A phenylalanine on a loop of the target, a thioesterase from Gammaproteobacteria, is the landmark of this binding site. Around it lie a strand available for backbone pairing and helices bearing both nonpolar and charged side chains.

Target sequence: MENLLQDFPVVTEIPVAWGEMDALQHVNNVVYFRYFETARIDYFRHIQLMEDIAITQIGPVLSETQCRYKIPVTFPDTLLVGSRVSDVQADRFSMEYQVVSKKLGKVTTTGSATVVMFDFKNGTKAKLSERILDAIQTLQDLPS

Starting minibinder, 67 residues: SMDELILKLLQNLLAHVRKNPSIVEWIPGVSFPLEDGFISVDMSDGKVESAIRALEDAIREMKRRLQ

Backbone model:
Amino acid sequence: MENLLQDFPVVTEIPVAWGEMDALQHVNNVVYFRYFETARIDYFRHIQLMEDIAITQIGPVLSETQCRYKIPVTFPDTLLVGSRVSDVQADRFSMEYQVVSKKLGKVTTTGSATVVMFDFKNGTKAKLSERILDAIQTLQDLPS
Amino acid sequence: SMDELILKLLQNLLAHVRKNPSIVEWIPGVSFPLEDGFISVDMSDGKVESAIRALEDAIREMKRRLQ
Repeated sequence: MENLLQDFPVVTEIPVAWGEMDALQHVNNVVYFRYFETARIDYFRHIQLMEDIAITQIGPVLSETQCRYKIPVTFPDTLLVGSRVSDVQADRFSMEYQVVSKKLGKVTTTGSATVVMFDFKNGTKAKLSERILDAIQTLQDLPS
Repeated sequence: SMDELILKLLQNLLAHVRKNPSIVEWIPGVSFPLEDGFISVDMSDGKVESAIRALEDAIREMKRRLQ
């Protein structure tokens, strides 16, 4: 189980809710994007991103998301969602997600997102600050 | 407060979408943490009118929370 997520510095635990099932009794495909969103926000907490946004009004917007379904998830279950940053550029970075089912002991789902830094005051793209870049690097360098 | 910050950011984003609608072509959404979850705005269909409605709905919810 741990080895399935060893390359992910943040792992977010998410219980599957009964109301997330579709007519086939599997987690509805759209729900996985909400799991990714939860994990993304958890990652941002680890780097104190909201504290920076409060001062600068420069924060993340989502540019693109993708999801690949391997194994259906069914209630009851608890998911471990690993998240990590890759492909860091001046004004953006990629996030990668890997979903492990505790019940199945397997990777069920993968995903990705592109995150763009946006200046909410001026309405333009913005550069990642050195503090955020350092925080991401520090978090990504920690042993899993 | 965090809710006040989120309201301000959403209001600014709405103003930018109205002034420069091309923003919806590269911002499919935004989300922010709340004490009891998070608030999300889905603008992924790329349509200005639906993005404005989604932002207005989120702003209305944030105003309700601050009452």

The binder's first helix covers that phenylalanine, Phe120, and its second helix rests on target Phe118. Its first strand pairs with target Leu62, while its second crosses the target helix bearing Glu37 and Ile41. All structures and binding changes here are computed, not measured in the lab. Each variant is built on and compared with the reference, the best design up to that point.

## Variant 1: positions 23, 32 and 38

Ile23→Leu + Phe32→Asn + Phe38→Tyr alters three patches. Binder Ile23 touches target Phe118, Phe32 sits against target Met50 and Phe120, and Phe38 covers target Glu37, Thr38 and Ile41. The variant is expected to be a much weaker binder. Leu23 keeps its contact and Tyr38 loses Thr38, while Asn32 only grazes Ile41. Stripping an aromatic ring from a nonpolar patch is a likely cost, though no edit is isolated.

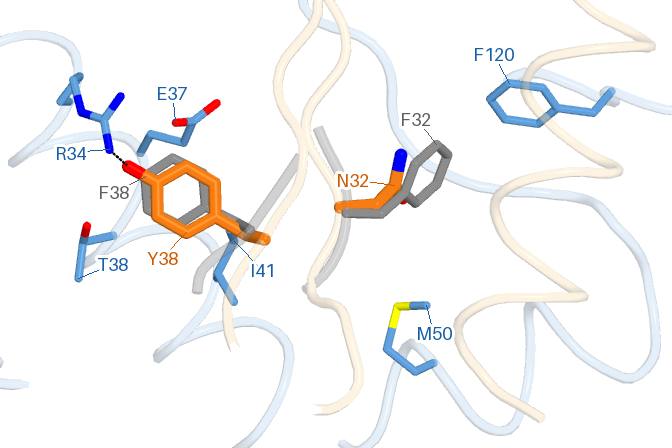
Phe38→Tyr and Phe32→Asn near target Glu37, Ile41, Met50 and Phe120, with old side chains gray, new ones orange and target residues blue. Dashes in these pictures mark polar contacts in a single prediction; the discussion ignores those that don't recur across predictions.

## Variant 2: position 31

Ser31→Trp replaces a first-strand serine that hydrogen-bonds to target Glu37. The edit is predicted to be harmful. Tryptophan reaches target Ile41 and Leu62 but gives up the bond, and the added nonpolar contact apparently does not compensate.

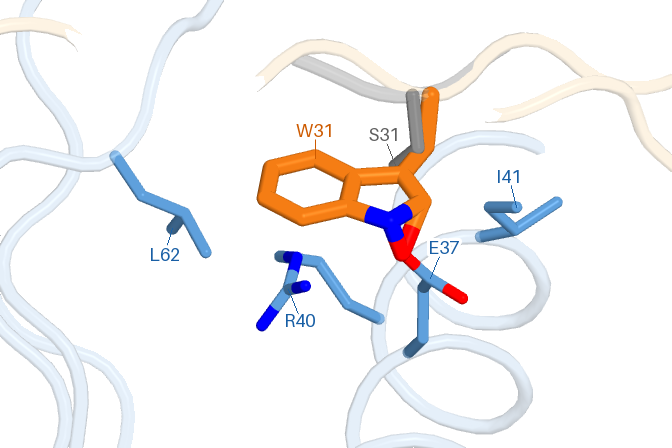
Ser31→Trp beside target Glu37, Ile41 and Leu62.

## Variant 3: positions 5, 9 and 12

Leu5→Glu + Leu9→Ile + Asn12→Leu reworks the first helix. Binder Leu5 touches target Ile53 and Ala54, Leu9 meets target Ile53, Gln57 and Phe120, and Asn12 hydrogen-bonds to Gln57. The result is a far poorer predicted binder. Glu5 keeps only Ala54, Ile9 loses Gln57, and Leu12 trades the bond for contact with Phe120. A charge beside nonpolar residues and thinner helix packing may outweigh new backbone bonds to target Arg45 elsewhere.

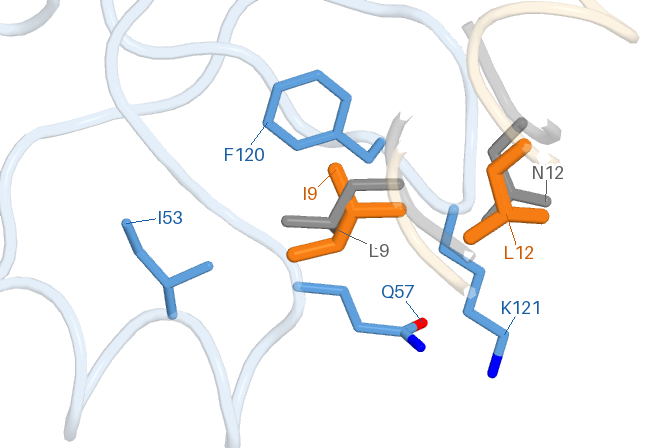
Leu9→Ile and Asn12→Leu with target Ile53, Gln57 and Phe120.

## Variant 4: position 9

Leu9→Gln changes only the leucine bridging target Ile53, Gln57 and Phe120. Weaker binding is expected. Glutamine retains just Phe120, suggesting that a polar amide suits this largely nonpolar niche poorly.

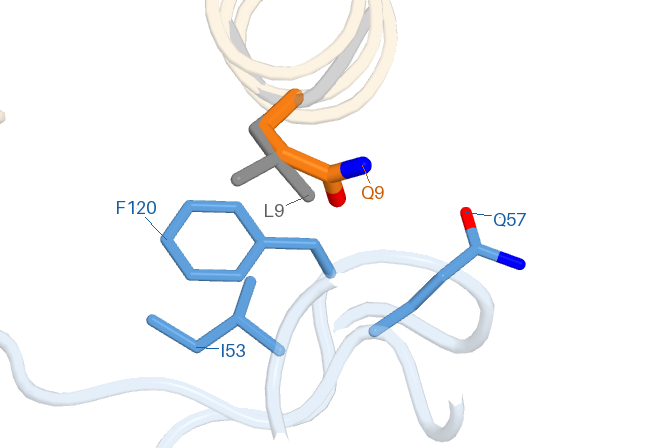
Leu9→Gln among target Ile53, Gln57 and Phe120.

## Variant 5: positions 8, 9 and 37

Lys8→Glu + Leu9→Ile + Gly37→Ala edits the same bridging leucine and two peripheral binder residues: Lys8 brushes target Gln57, and loop residue Gly37 brushes target Arg45. Together they are predicted to be very harmful. Glu8 gains a hydrogen bond to Gln57, but Ile9 loses target Ile53 and Ala37 has no lasting contact. Isoleucine, branched nearer the backbone, may fit less well than leucine, although the other edits could contribute.

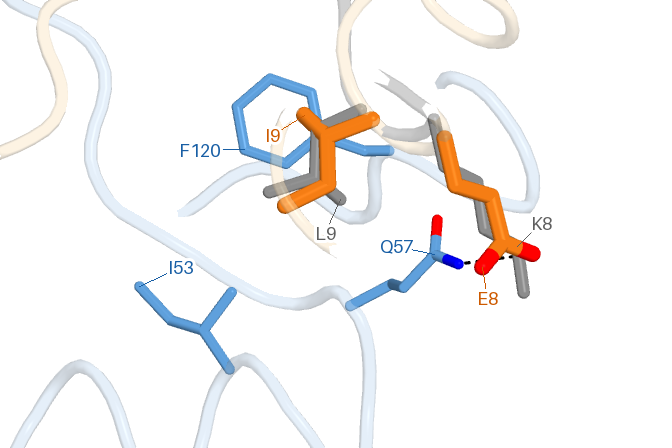
Leu9→Ile and Lys8→Glu near target Ile53, Gln57 and Phe120.

## Variant 6: positions 23, 27 and 32

In Ile23→Leu + Ile27→Trp + Phe32→Trp, both original isoleucines touch target Phe118, with Ile27 also on target Val61, while Phe32 meets target Met50 and Phe120. This is a much poorer predicted binder. Its placement on the target is too uncertain to describe contacts. Two bulky tryptophans might crowd the interface, but that is conjecture.

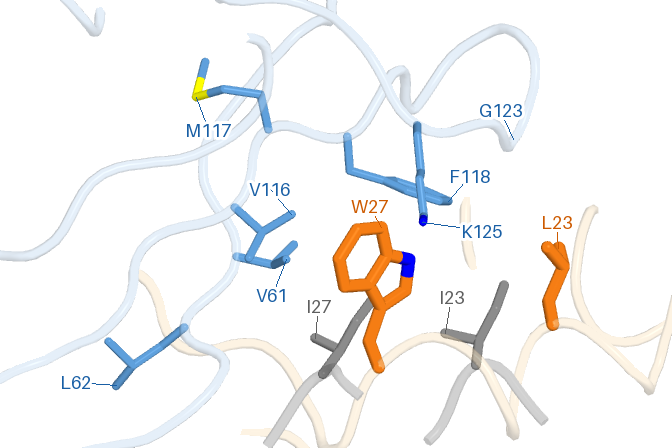
Ile27→Trp and Ile23→Leu with target Val61, Phe118 and Lys125.

## Variant 7: position 27

Ile27→Trp alone enlarges the loop residue resting on target Val61 and Phe118. It is predicted to be strongly harmful. Trp27 touches both partners, but neighboring binder Trp26 loses target Lys125. The larger ring probably disturbs the local fit.

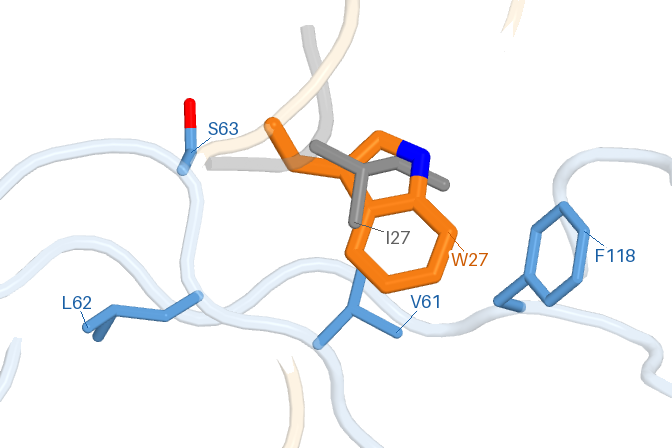
Ile27→Trp against target Val61 and Phe118.

## Variant 8: position 33

Pro33→Leu replaces a first-strand proline lying against target Ile41 and Met50. The variant is expected to be a weaker binder. Leucine keeps Ile41 but exchanges Met50 for target Arg45. Either the lost nonpolar contact or the loss of proline's backbone restraint could be responsible.

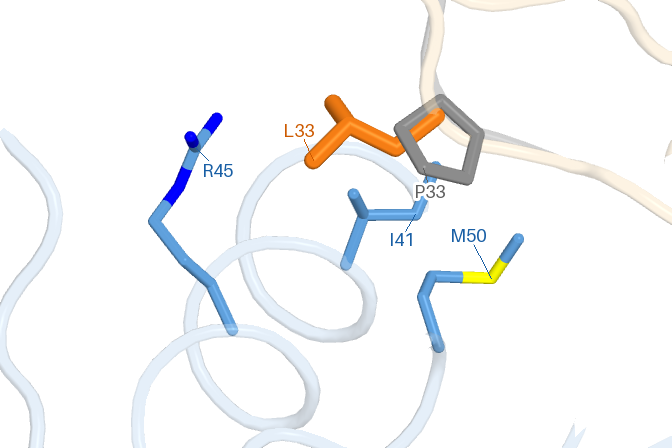
Pro33→Leu near target Ile41, Arg45 and Met50.

## Variant 9: position 38

Phe38→Ile shrinks the second-strand residue covering target Glu37, Thr38 and Ile41. It yields a far better predicted binder and becomes the reference. Isoleucine touches the same residues, so the contacts alone do not explain the gain. Its compact shape may sit better against the helix, and β-branched residues generally favor strands.

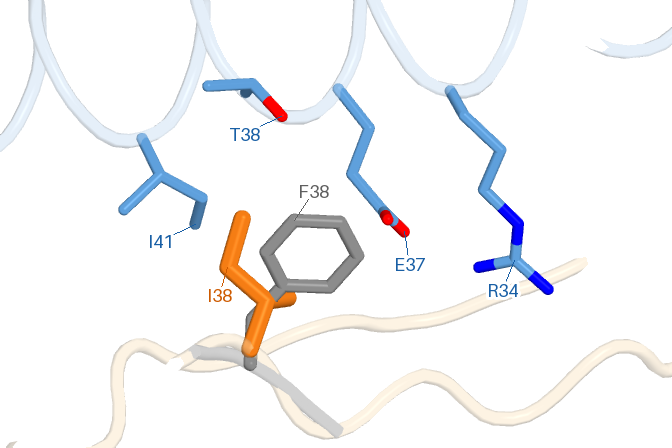
Phe38→Ile facing target Glu37, Thr38 and Ile41.

## Variant 10: positions 6, 33 and 38

Before Ile6→Val + Pro33→Thr + Ile38→Leu, binder Ile6 grazes target Met50, Pro33 touches target Ile41 and Met50, and Ile38 spans target Glu37, Thr38 and Ile41. The combination is expected to bind much more weakly. Val6 still grazes Met50, but Thr33 and Leu38 keep only Ile41, and binder His16 loses a contact with target Phe118. Sparser packing on the target's helices is a plausible cause.

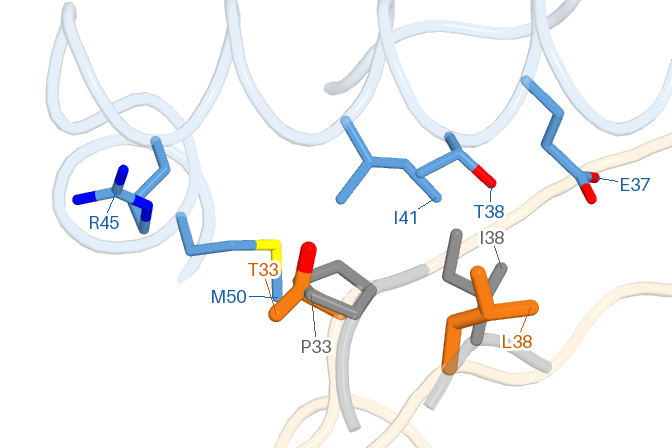
Ile38→Leu and Pro33→Thr with target Glu37, Thr38, Ile41 and Met50.

## Variant 11: positions 5, 13 and 38

Leu5→Ile + Leu13→Phe + Ile38→Leu exchanges nonpolar side chains. Binder Leu5 rests on target Ile53 and Ala54, Leu13 on target Phe118 and Phe120, and Ile38 on target Glu37, Thr38 and Ile41. The set is predicted to be harmless but no improvement, and is not kept. Ile5 loses Ile53, Leu38 loses Thr38, and Phe13 retains both rings. Gains elsewhere, including binder Trp26 on target Val61 and Val116, may offset the losses.

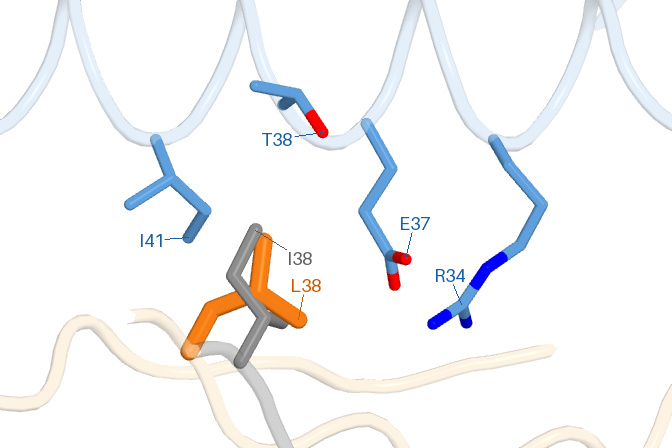
Ile38→Leu beside target Glu37, Thr38 and Ile41.

## Variant 12: position 12

Asn12→Lys replaces the first-helix amide that hydrogen-bonds to target Gln57. Predicted binding is essentially unchanged, and the reference stays. Lysine lies along Gln57 and target Phe120, so packing by its long chain seems to make up for the bond.

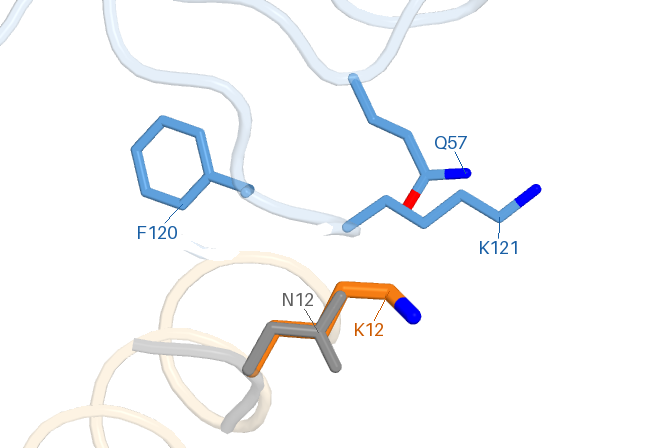
Asn12→Lys near target Gln57, Phe120 and Lys121.

## Variant 13: position 9

Leu9→Met puts an unbranched chain where leucine meets target Ile53, Gln57 and Phe120. The result is a poorer predicted binder. Methionine keeps all these partners, leaving no obvious explanation in the contacts. Leucine's shape and lower flexibility may matter as well as its nonpolar character.

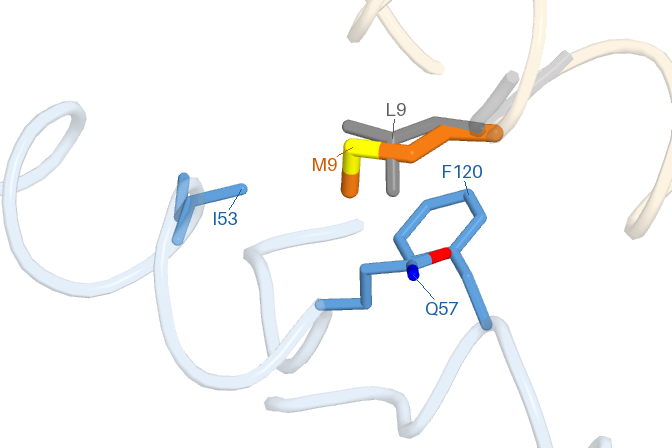
Leu9→Met among target Ile53, Gln57 and Phe120.

## Variant 14: position 60

Arg60→Glu reverses a charge on the binder's third helix, at a residue with no persistent target contact. The edit is predicted to be harmless and is not carried forward. Glutamate also stays off the target, which probably explains the lack of effect.

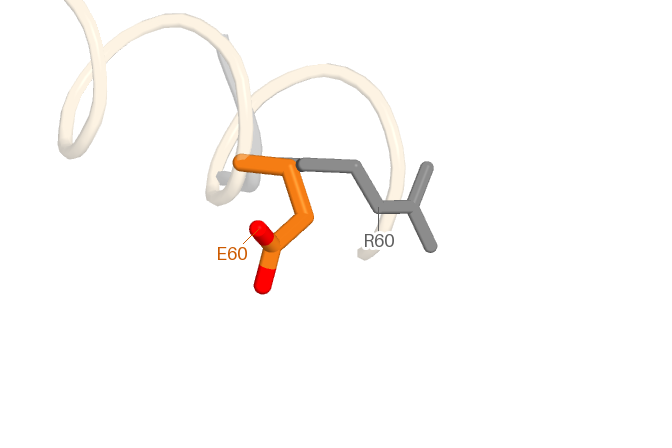
Arg60→Glu, with no target residue near enough to show.

## Variant 15: positions 12, 28 and 48

Asn12→Lys + Pro28→Lys + Val48→Leu spans three binder segments. Asn12 bonds to target Gln57, first-strand Pro28 touches target Leu62 and Ser63, and third-helix Val48 has no stable target contact. The variant is expected to be a much stronger binder and becomes the reference, with all three edits.

Lys28 keeps Ser63 and forms a backbone hydrogen bond with Leu62. Lys12 rests on target Phe120, Leu48 stays off the interface, and binder Trp26 gains target Val61 and Val116. Proline lacks a backbone NH, so replacing it plausibly extends the strand pairing. Asn12→Lys alone makes little difference, which fits this reading, but neither other edit is tested separately.

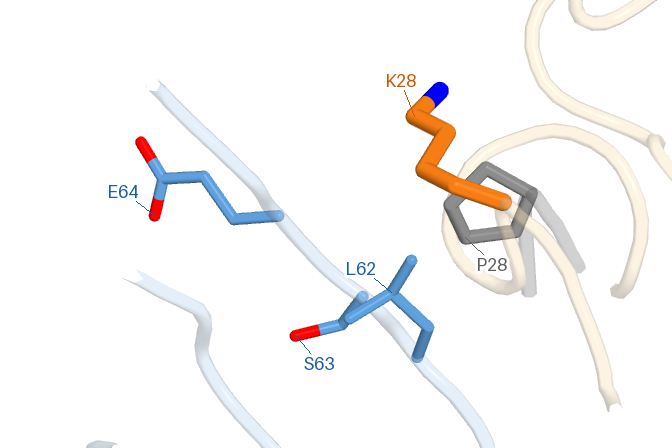
Pro28→Lys alongside target Leu62, Ser63 and Glu64.

## Variant 16: positions 12, 29 and 38

Lys12→Asn + Gly29→Ser + Ile38→Met changes the lysine on target Phe120, the glycine whose backbone pairs with target Leu62, and the isoleucine over target Glu37, Thr38 and Ile41. Binding is expected to be about the same, so the reference stands. Asn12 regains its bond to target Gln57, Ser29 preserves the pairing and adds packing on Leu62, and Met38 loses Ile41. These changes may roughly cancel.

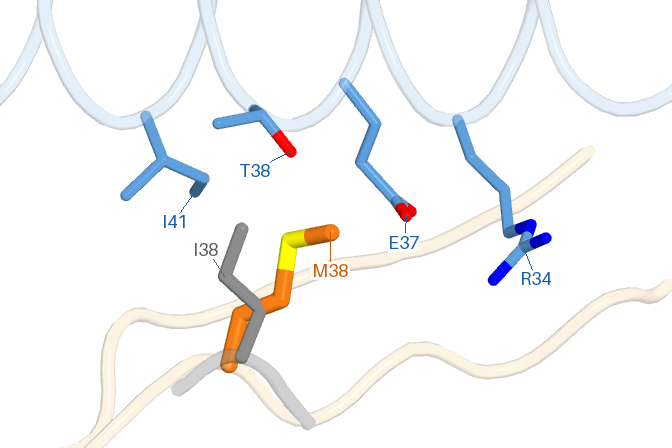
Ile38→Met near target Glu37, Thr38 and Ile41.

## The final design

The best design is variant 15, carrying Asn12→Lys + Pro28→Lys + Phe38→Ile + Val48→Leu. It is a far better predicted binder than the start, and its interface is modelled with confidence.

Final sequence: SMDELILKLLQKLLAHVRKNPSIVEWIKGVSFPLEDGIISVDMSDGKLESAIRALEDAIREMKRRLQ

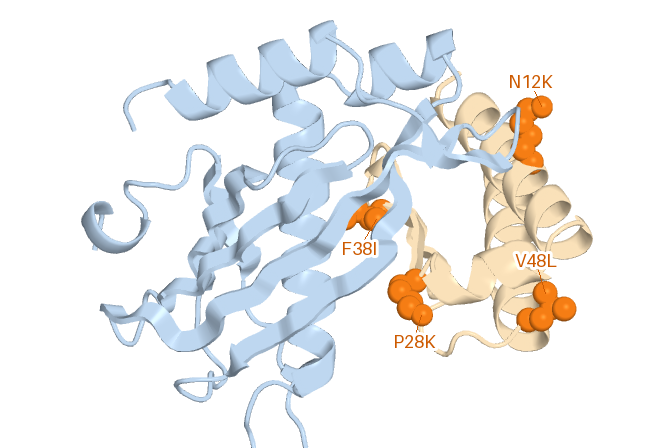
The final complex, with the target pale blue, the binder pale orange and side chains that differ from the start as orange spheres.

## What this target wants

The predictions favor closely fitted nonpolar side chains around target Phe118 and Phe120: leucine at binder position 9, leucine or possibly phenylalanine at 13, and isoleucine at 27 beside Trp26. Binder Phe32 and Pro33 cover target Met50, and at position 38 isoleucine is strongly preferred to phenylalanine. Leucine and methionine are tolerated there in some combinations.

The favored polar contacts include backbone pairing from binder positions 28 and 29 to target Leu62, probably best served without proline at 28. Binder His16 bonds to the backbone of the Phe120 loop and Ser40 to target Glu37, though neither is varied. Position 12 accepts asparagine or lysine.

The predictions argue against tryptophan at binder positions 27 or 31, glutamine or methionine at 9, and leucine at 33. Isoleucine at 9 and polar residues at 5, 32 or 33 also look unfavorable, but that evidence comes only from combined edits.